# Substitutions in a minibinder against a Streptomyces nodulation S family protein

## The starting design

The target was a nodulation S family protein from an unclassified Streptomyces, possibly a single domain of it.

Target sequence: MWRCRPIPGALDTSAYERERVAATTRWVRETLGGTDFTVVEPGACEGALTAPLRASGLTVTATEPHDEFRRRLSGRLGTTGLTADTLEELASKRHFPADAYLLAEIFYYIDDISVVDGLPTDLLLITSSPEFIESSLLPWFSGPGKGKWRLTGRRTLVPPRMDFLVEGVAYQRKRGSVGLVCRRN

Starting binder sequence: MALEKLIGKLAANNKDIKPGATPEEVYEEFMEDLKEALEYLEEKIKNPGDLDEETVEDYQKEYEEVQKLYDKLQTPEGRKIFLEVMEKKLQ

Folding the sequences together gives this model.
């Protein structure tokens, strides 16, 4: 969600981020086993994942409560399948049942992981940094969430390593991204 | 851009500087990070997998820029500039 950069031009996304998006897109398709599936993507930001997922043939509903990010997304991809719903509203209103909910890099901003219990899906596809996975998500899914969710898959999408740029600046350090597959019991 | 300005911006984006680190410790870690980046970038340029051409071209540009920065910082003058910037930042 807040990982979007309001950089001039849609092509200013770093090569690191483009690699992460490509790996994430491939992982989603491989996990679903095809493209005849519906996906809801909360916190879609400017549509960096939304675009390649749709281009691959998946039916993706994107939600983004932040007005500026949503405006950029709609300018890029149009308004079809795009709403302003928060993760909490998706869980409470349950208007968008789907084969999977893709929760990509959004848990940093979520106080209560149990909000996912209300989502109208049996499949969560979660991405986060390895550090956040170990410190927060795994303890939750192995403890309080274990009665509702079963962890069935884990894959490194981008290993921890230096991000880079240089005269476009950045640097960052050893972030990484890990995908978790969680199925409702 | 000027070397001291570039170093300052890169350091501002490094959220992993350990509390109490000396400028010399930050320099050694940064030089190791640059070396690790060069190794990764070279591997991705050589074996891009499913990365598109634009992404590979940007990695090639990053490789060249990181190599140039690494070479500058290995000189006594570049190291001195790095340490001076970090001394001010870590105060």
């Amino acid at each position: 969600m807040w990982r979007c950069r309001p950089i001039p031009g849609a092509l200013d996304t770093s090569a690191y981020e483009r690699e992460r998006v490509a790996a994430t897109t491939r992982w989603v398709r491989e996990t679903l086993g095809g493209t005849d599936f519906t996906v809801v993507e909360p916190g879609a930001c400017e549509g960096a994942l939304t675009a390649p997922l749709r281009a691959s043939g998946l039916t993706v509903t994107a939600t983004e409560p932040h007005d500026e990010f949503r405006r950029r997304l709609s300018g890029r991809l149009g308004t079809t399948g795009l709403t302003a719903d928060t993760l909490e509203e998706l869980a409470s209103k349950r208007h968008f049942p789907a084969d999977a909910y893709l929760l990509a890099e959004i848990f940093y901003y979520i106080d209560d992981i149990s909000v996912v219990d209300g989502l109208p899906t049996d499949l969560l596809l979660i991405t986060s940094s390895p550090e956040f996975i170990e410190s927060s998500l795994l303890p939750w899914f192995s403890g309080p969430g274990k009665g509702k969710w079963r962890l069935t898959g884990r894959r490194t999408l981008v290993p921890p390593r230096m991000d880079f740029l240089v005269e476009g600046v950045a640097y960052q350090r050893k972030r990484g991204s890990v995908g978790l597959v969680c199925r409702r019991n | 851009m000027a070397l001291e300005k570039l170093i300052g911006k890169l350091a501002a984006n490094n959220k992993d500087i350990k509390p109490g680190a000396t400028p010399e410790e930050v320099y050694e870690e940064f030089m190791e990070d640059l070396k690790e980046a060069l190794e990764y970038l070279e591997e991705k340029i050589k074996n891009p997998g499913d990365l598109d051409e634009e992404t590979v071209e940007d990695y090639q540009k990053e490789y060249e820029e990181v190599q140039k920065l690494y070479d500058k910082l290995q000189t006594p003058e570049g190291r001195k500039i790095f340490l001076e910037v970090m001394e001010k930042k870590l105060q």

The 91-residue binder met the target with three helices. Helices 1 and 2 lay against the target's strands and loop from Arg161 to Lys174, including Met162, Phe164 and Tyr171. Helix 3 reached from this region to a target helix bearing Ala15, Arg18 and Glu19.

All structures and changes in binding reported here were computed, not measured. Each candidate was made from the incumbent, the best design up to that point, and compared with it.

## The target's strand and helix faces

The first candidate changed Leu34 to Lys; relative to the incumbent, predicted binding was about the same. In binder helix 2, leucine had rested against target Phe164, whereas lysine lay along target Met162 and hydrogen-bonded to its backbone. The pose shifted, with helix 1 losing contacts at target Val166 and Val169 but gaining one at Phe164. Gains and losses may have cancelled, and the starting design was kept.

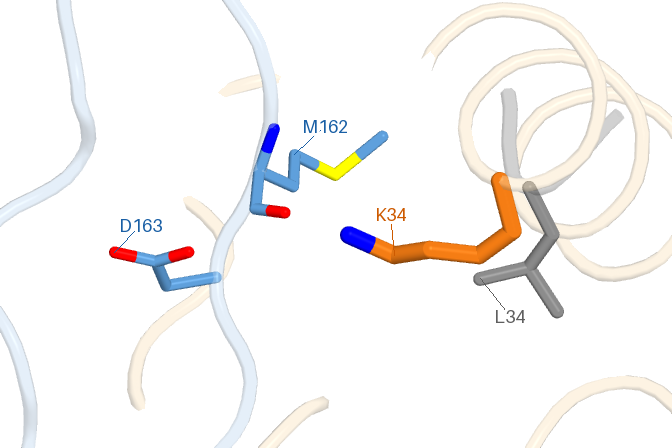
Leu34 to Lys near target Met162 and Asp163, with the old binder laid onto the new pose, the old side chain gray, the new one orange and target residues blue. Each close-up shows one of several predicted models, with close polar atoms joined by dashes; the text follows the consensus of the predictions, so the two can differ.

Predicted affinity after Glu54 to Arg stood far below that of the incumbent. The helix 3 glutamate had only grazed target Leu11 and Arg18, yet with arginine no reliable pose emerged. Placing a positive charge beside Arg18 plausibly caused repulsion.

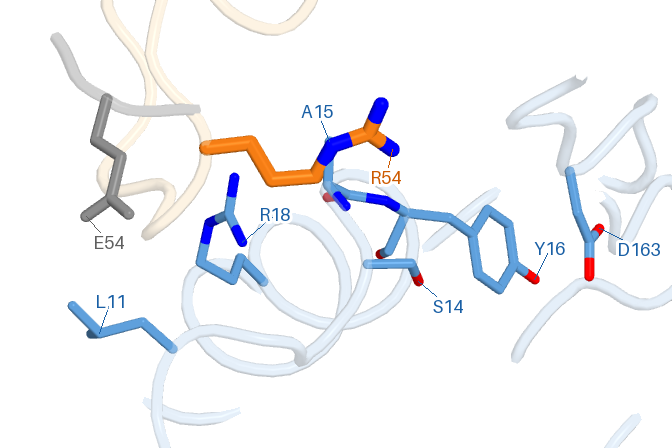
Glu54 to Arg, laid onto the earlier design's pose, near target Leu11, Ala15 and Arg18.

Relative to the incumbent, Leu6 to Arg together with Ala37 to Leu was predicted to bind better. In helix 1, Leu6 had contacted target Val166, while arginine only brushed Phe164. In helix 2, Ala37 had touched target Met162 and Phe164, and the larger leucine lay against Arg161 and Met162. Binder Phe30 also reached Met162, and binder Glu54 formed a salt bridge with target Arg18, although some helix 1 contacts were lost. Fuller nonpolar packing may have helped, but neither substitution was tested alone. Both were carried forward.

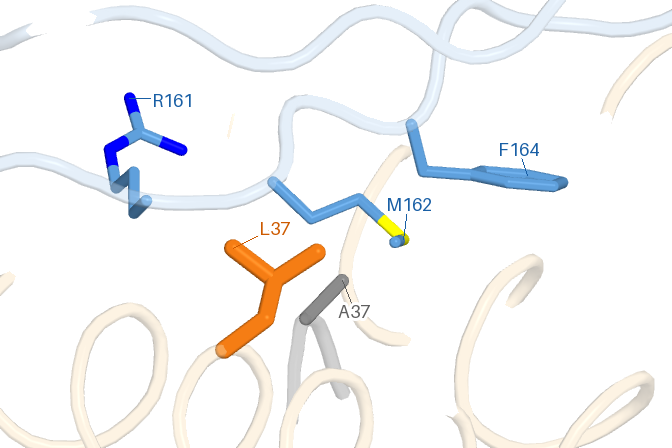
Ala37 to Leu, with target Arg161, Met162 and Phe164.

The next candidate changed Leu51 to Met, and predicted binding deteriorated. Both side chains, in the loop before helix 3, rested against target Glu19, so the contacts did not explain the decline.

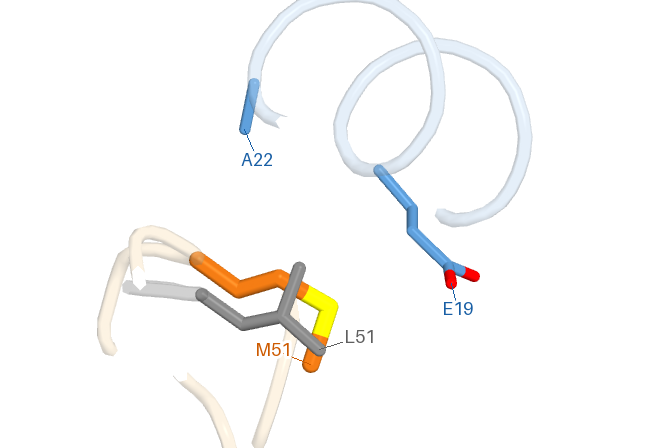
Leu51 to Met, with target Glu19 and Ala22.

## Binder helix 3

Predicted affinity after Glu62 to Gln stood above that of the incumbent. Glutamate had formed a salt bridge with target Arg161 but also sat close to the like charge of target Asp163. Glutamine gave up the bridge and hydrogen-bonded to Asp163, while retaining both the packing against target Phe164 and the hydrogen bond to its backbone. A neutral amide of the same length apparently turned a repulsion into a favorable contact. This candidate became the incumbent.

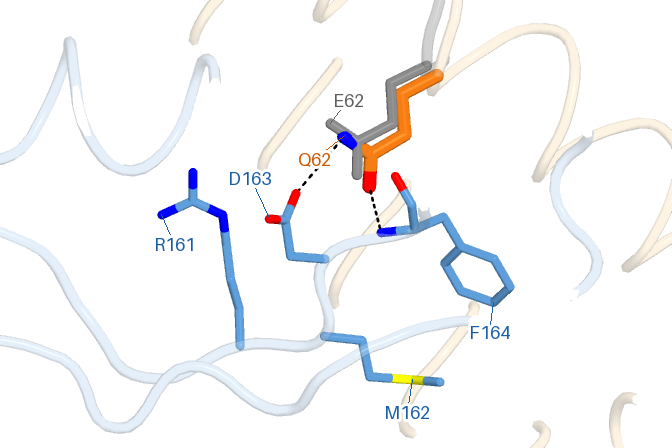
Glu62 to Gln, with target Arg161, Asp163 and Phe164.

Relative to the incumbent, Asp58 to Gln was expected to bind far worse. Aspartate's salt bridge with target Arg18 gave way to a neutral hydrogen bond. Glutamine also touched target Ala15 and bonded to its backbone, but these additions seemingly could not replace the charge pair.

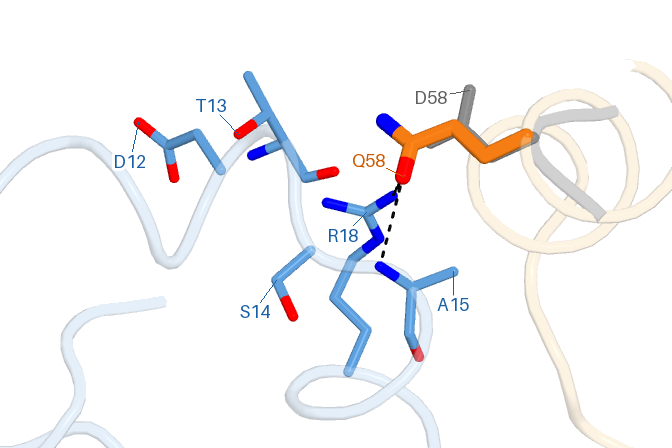
Asp58 to Gln, with target Ala15 and Arg18.

One candidate combined Thr55 to Met with Tyr59 to Val; predicted binding deteriorated sharply, and the complex could not be modelled with confidence. Threonine had touched target Ala15 and hydrogen-bonded to Arg18, while tyrosine had bonded to target Glu19, Arg161 and the Ala15 backbone. Losing both hydroxyl groups probably dismantled this network, though the share of each was unresolved.

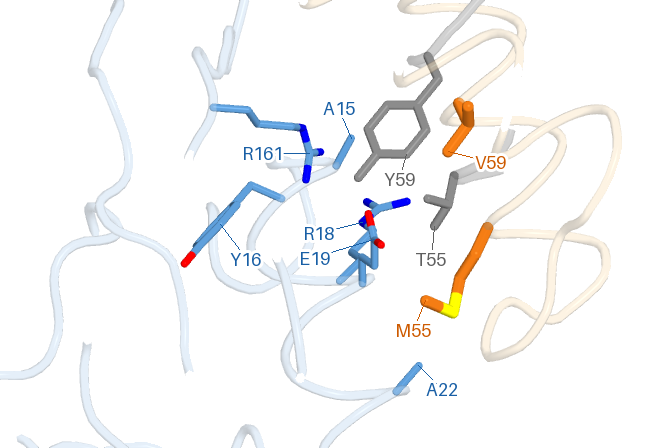
Thr55 to Met and Tyr59 to Val, with target Ala15, Arg18, Glu19 and Arg161.

## Around target Val169, Phe164 and Ala15

Predicted affinity after Lys9 to Pro stood below that of the incumbent. Either residue made only marginal contact with target Val169. Proline lacks the backbone hydrogen needed for helical bonding and may have distorted helix 1.

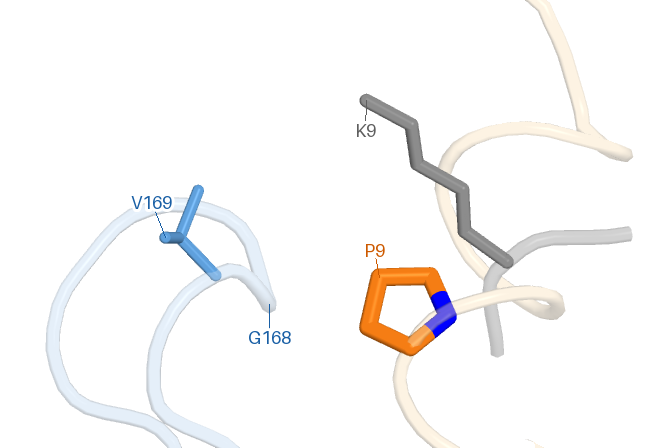
Lys9 to Pro, with target Gly168 and Val169.

Relative to the incumbent, Gln62 to Asn was predicted to bind worse. Asparagine kept the hydrogen bond to target Asp163 but lost both interactions with Phe164. Being one methylene shorter, it probably could not span the two residues.

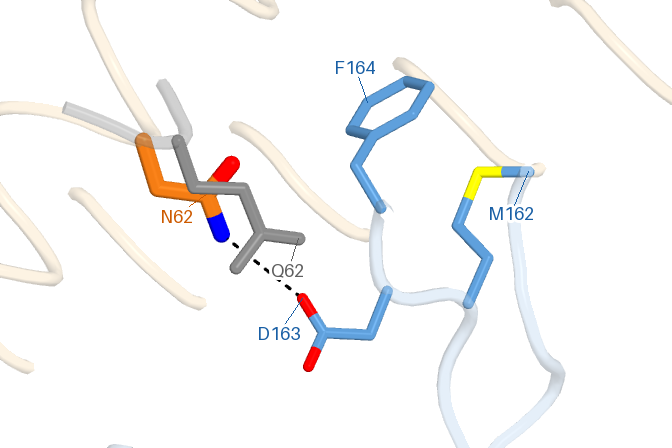
Gln62 to Asn, with target Asp163 and Phe164.

Another candidate changed Asn13 to Ile, and computed binding deteriorated greatly. In helix 1, asparagine had skimmed target Val169, and isoleucine lay just as loosely by Ala170 and Tyr171. Such faint contacts did not account for so large a loss.

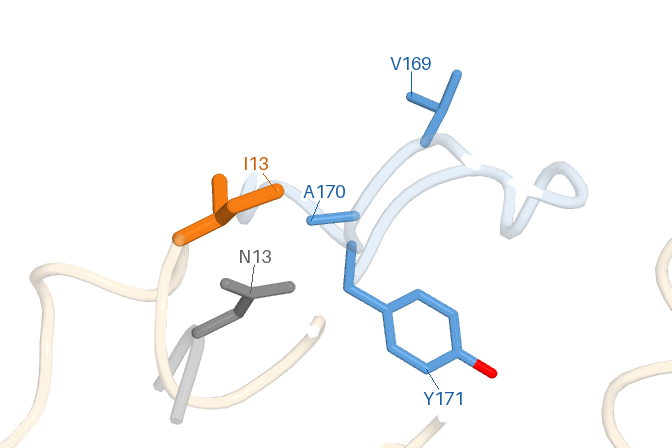
Asn13 to Ile, with target Val169, Ala170 and Tyr171.

After Leu34 to Trp with Thr55 to Leu, predicted affinity stood far below that of the incumbent. Leu34 had by then bridged target Met162 and Phe164, but tryptophan met only Phe164, and binder Leu10, Phe30 and Leu37 each lost a contact with this patch. Leu55 lay against target Ala15, Arg18 and Glu19 without threonine's hydrogen bond to Arg18. Crowding by the bulky ring, the missing bond or both could have been responsible.

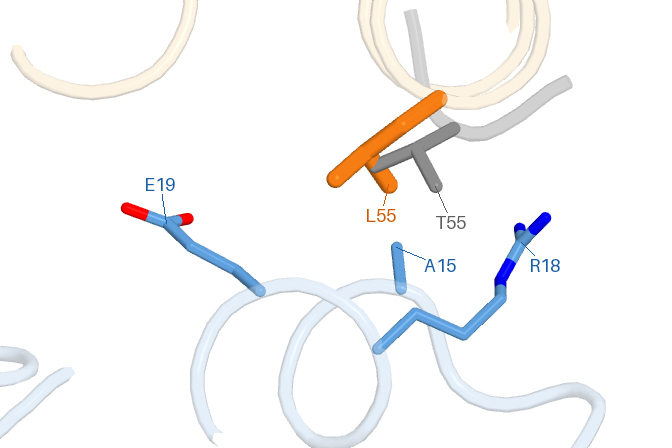
Thr55 to Leu, with target Ala15, Arg18 and Glu19.

Relative to the incumbent, Tyr59 to His was expected to bind far worse. Tyrosine had hydrogen-bonded to target Glu19, Arg161 and the Ala15 backbone, whereas histidine scarcely reached them. Binder Leu10 and Leu34 also lost contact with target Phe164. A polar ring was apparently insufficient without tyrosine's length and hydroxyl.

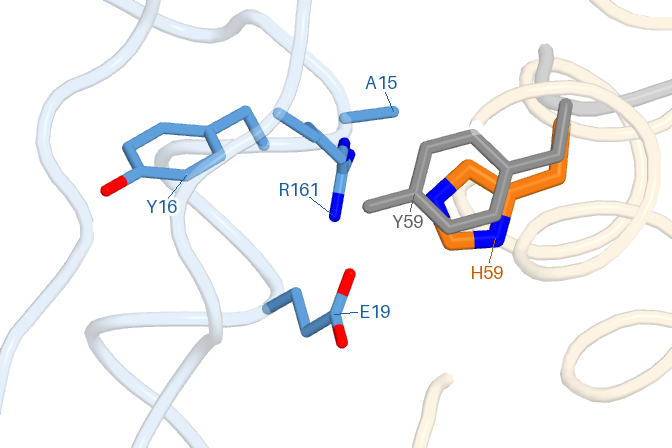
Tyr59 to His, with target Ala15, Glu19 and Arg161.

A further candidate changed Phe30 to Leu; predicted binding deteriorated. In helix 2, leucine still met target Met162 and Tyr171, as phenylalanine had, but binder Leu34 and Leu37 lost contact with target Phe164. The larger aromatic ring may have supported the packing of the whole cluster.

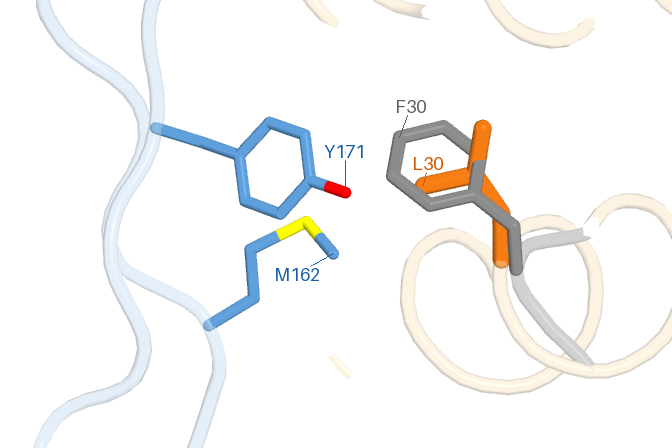
Phe30 to Leu, with target Met162 and Tyr171.

## Polar contacts and binder helix 2

Predicted affinity after Asp58 to Val stood far below that of the incumbent, with no dependable pose. Valine could not form aspartate's salt bridge with target Arg18. Like the glutamine result, this suggested that the position needed its negative charge.

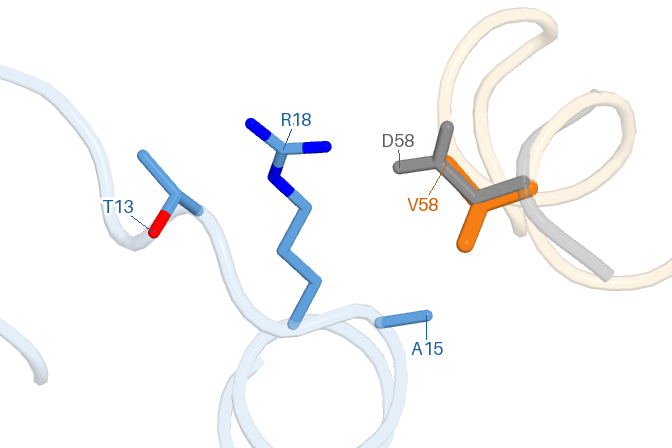
Asp58 to Val, with target Thr13, Ala15 and Arg18.

Relative to the incumbent, Lys9 to Glu with Gln62 to Asp was predicted to bind far worse. Position 9 stayed at the fringe of target Val169. Asp62 lost glutamine's bonds to target Asp163 and Phe164 and brought a negative charge back beside Asp163. That fitted the earlier results at position 62, although a contribution from Glu9 could not be excluded.

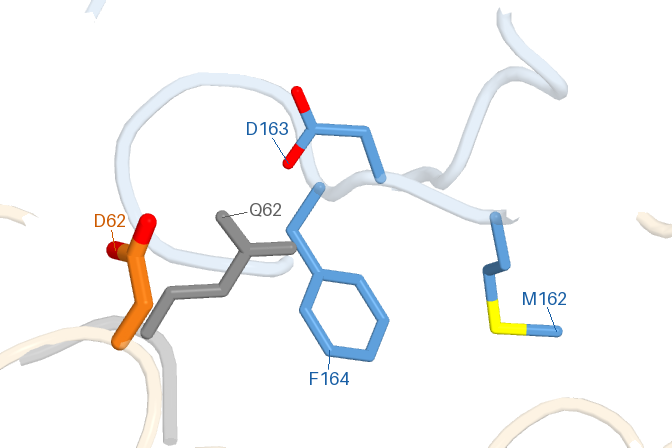
Gln62 to Asp, with target Met162, Asp163 and Phe164.

The following candidate changed Leu34 to Met, and predicted binding improved. Both side chains contacted target Met162 and Phe164, so no new partner explained the gain. The flexible, unbranched methionine may simply have fitted this nonpolar patch more closely. It was carried forward.

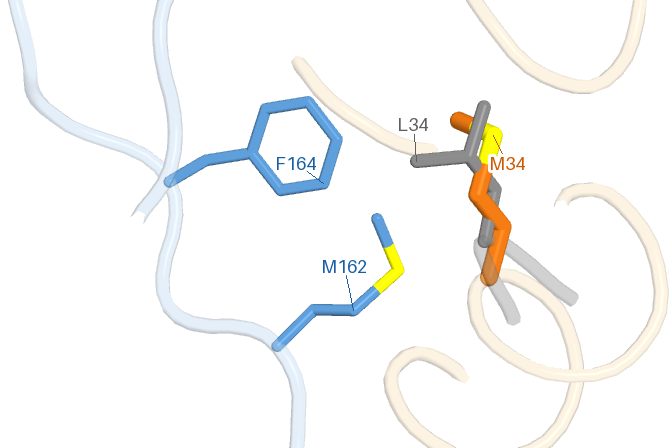
Leu34 to Met, with target Met162 and Phe164.

Predicted affinity after Gln62 to Asn, now alongside Met34, stood far below that of the incumbent. Glutamine had bonded to both target Asp163 and Phe164, but this time asparagine hardly touched either, again suggesting insufficient reach.

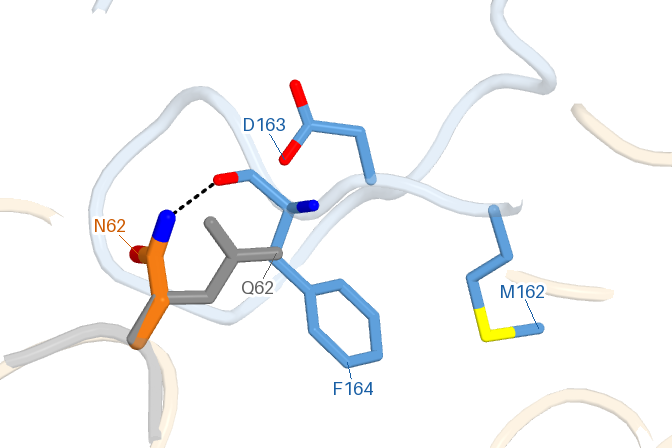
Gln62 to Asn in the Met34 design, with target Asp163 and Phe164.

Relative to the incumbent, Glu39 to Asp was predicted to bind about the same. Neither residue at this helix 2 position held a lasting contact with the target, and the charge was conserved. The incumbent was retained.

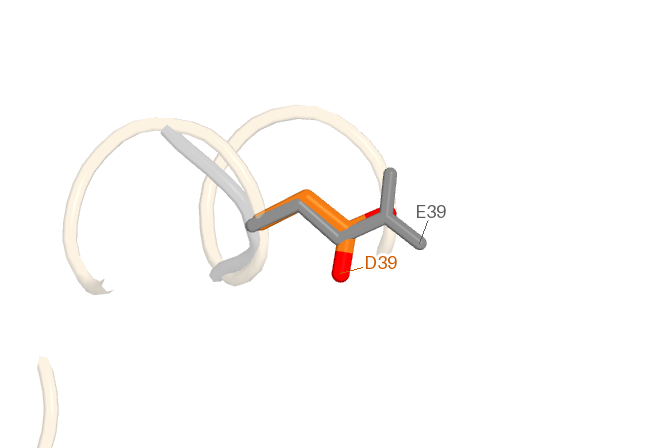
Glu39 to Asp, with no target residue close enough to be drawn.

## The final design and what the target favored

The best design carried Leu6 to Arg, Leu34 to Met, Ala37 to Leu and Glu62 to Gln. It was predicted to bind far better than the starting design, and its interface was modelled with confidence.

Final binder sequence: MALEKRIGKLAANNKDIKPGATPEEVYEEFMEDMKELLEYLEEKIKNPGDLDEETVEDYQKQYEEVQKLYDKLQTPEGRKIFLEVMEKKLQ

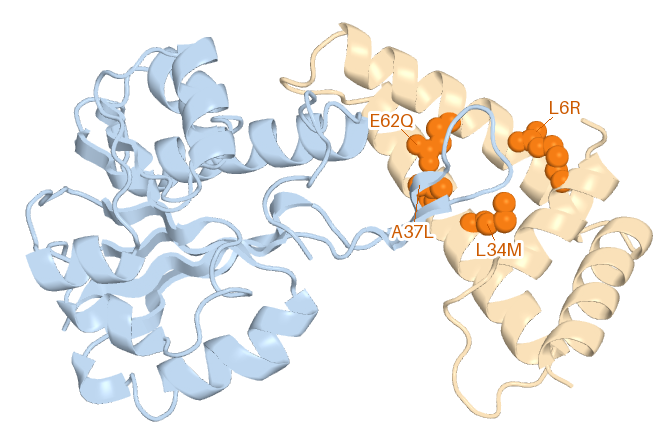
The whole final complex, with the target pale blue, the binder pale orange and side chains that differ from the start as orange spheres.

Over target Met162, Phe164 and Tyr171, the predictions favored a closely fitted nonpolar cluster, with binder Phe30, Met34 and Leu37 joined by Leu10, Val66 and Leu69. Leu37 was only ever introduced together with Arg6. Beside target Asp163, they favored Gln62, a neutral amide long enough to reach the Phe164 backbone as well.

Against the target's helix, they favored acidic residues at binder positions 54 and 58 facing Arg18, and tyrosine at 59 linking Ala15, Glu19 and Arg161. Binder Thr55 added a hydrogen bond to Arg18 but was never varied alone. Salt bridges from binder Asp16 and Asp33 to target Arg173, binder Lys44 to target Glu19, and binder Asp50 to target Arg26 were present but untested.

The predictions argued against like charges near target Arg18 or Asp163, neutral residues at binder position 58, shorter side chains at 30, 59 or 62, and proline at 9. They also disfavored Ile13 and Met51, for reasons the contacts left open.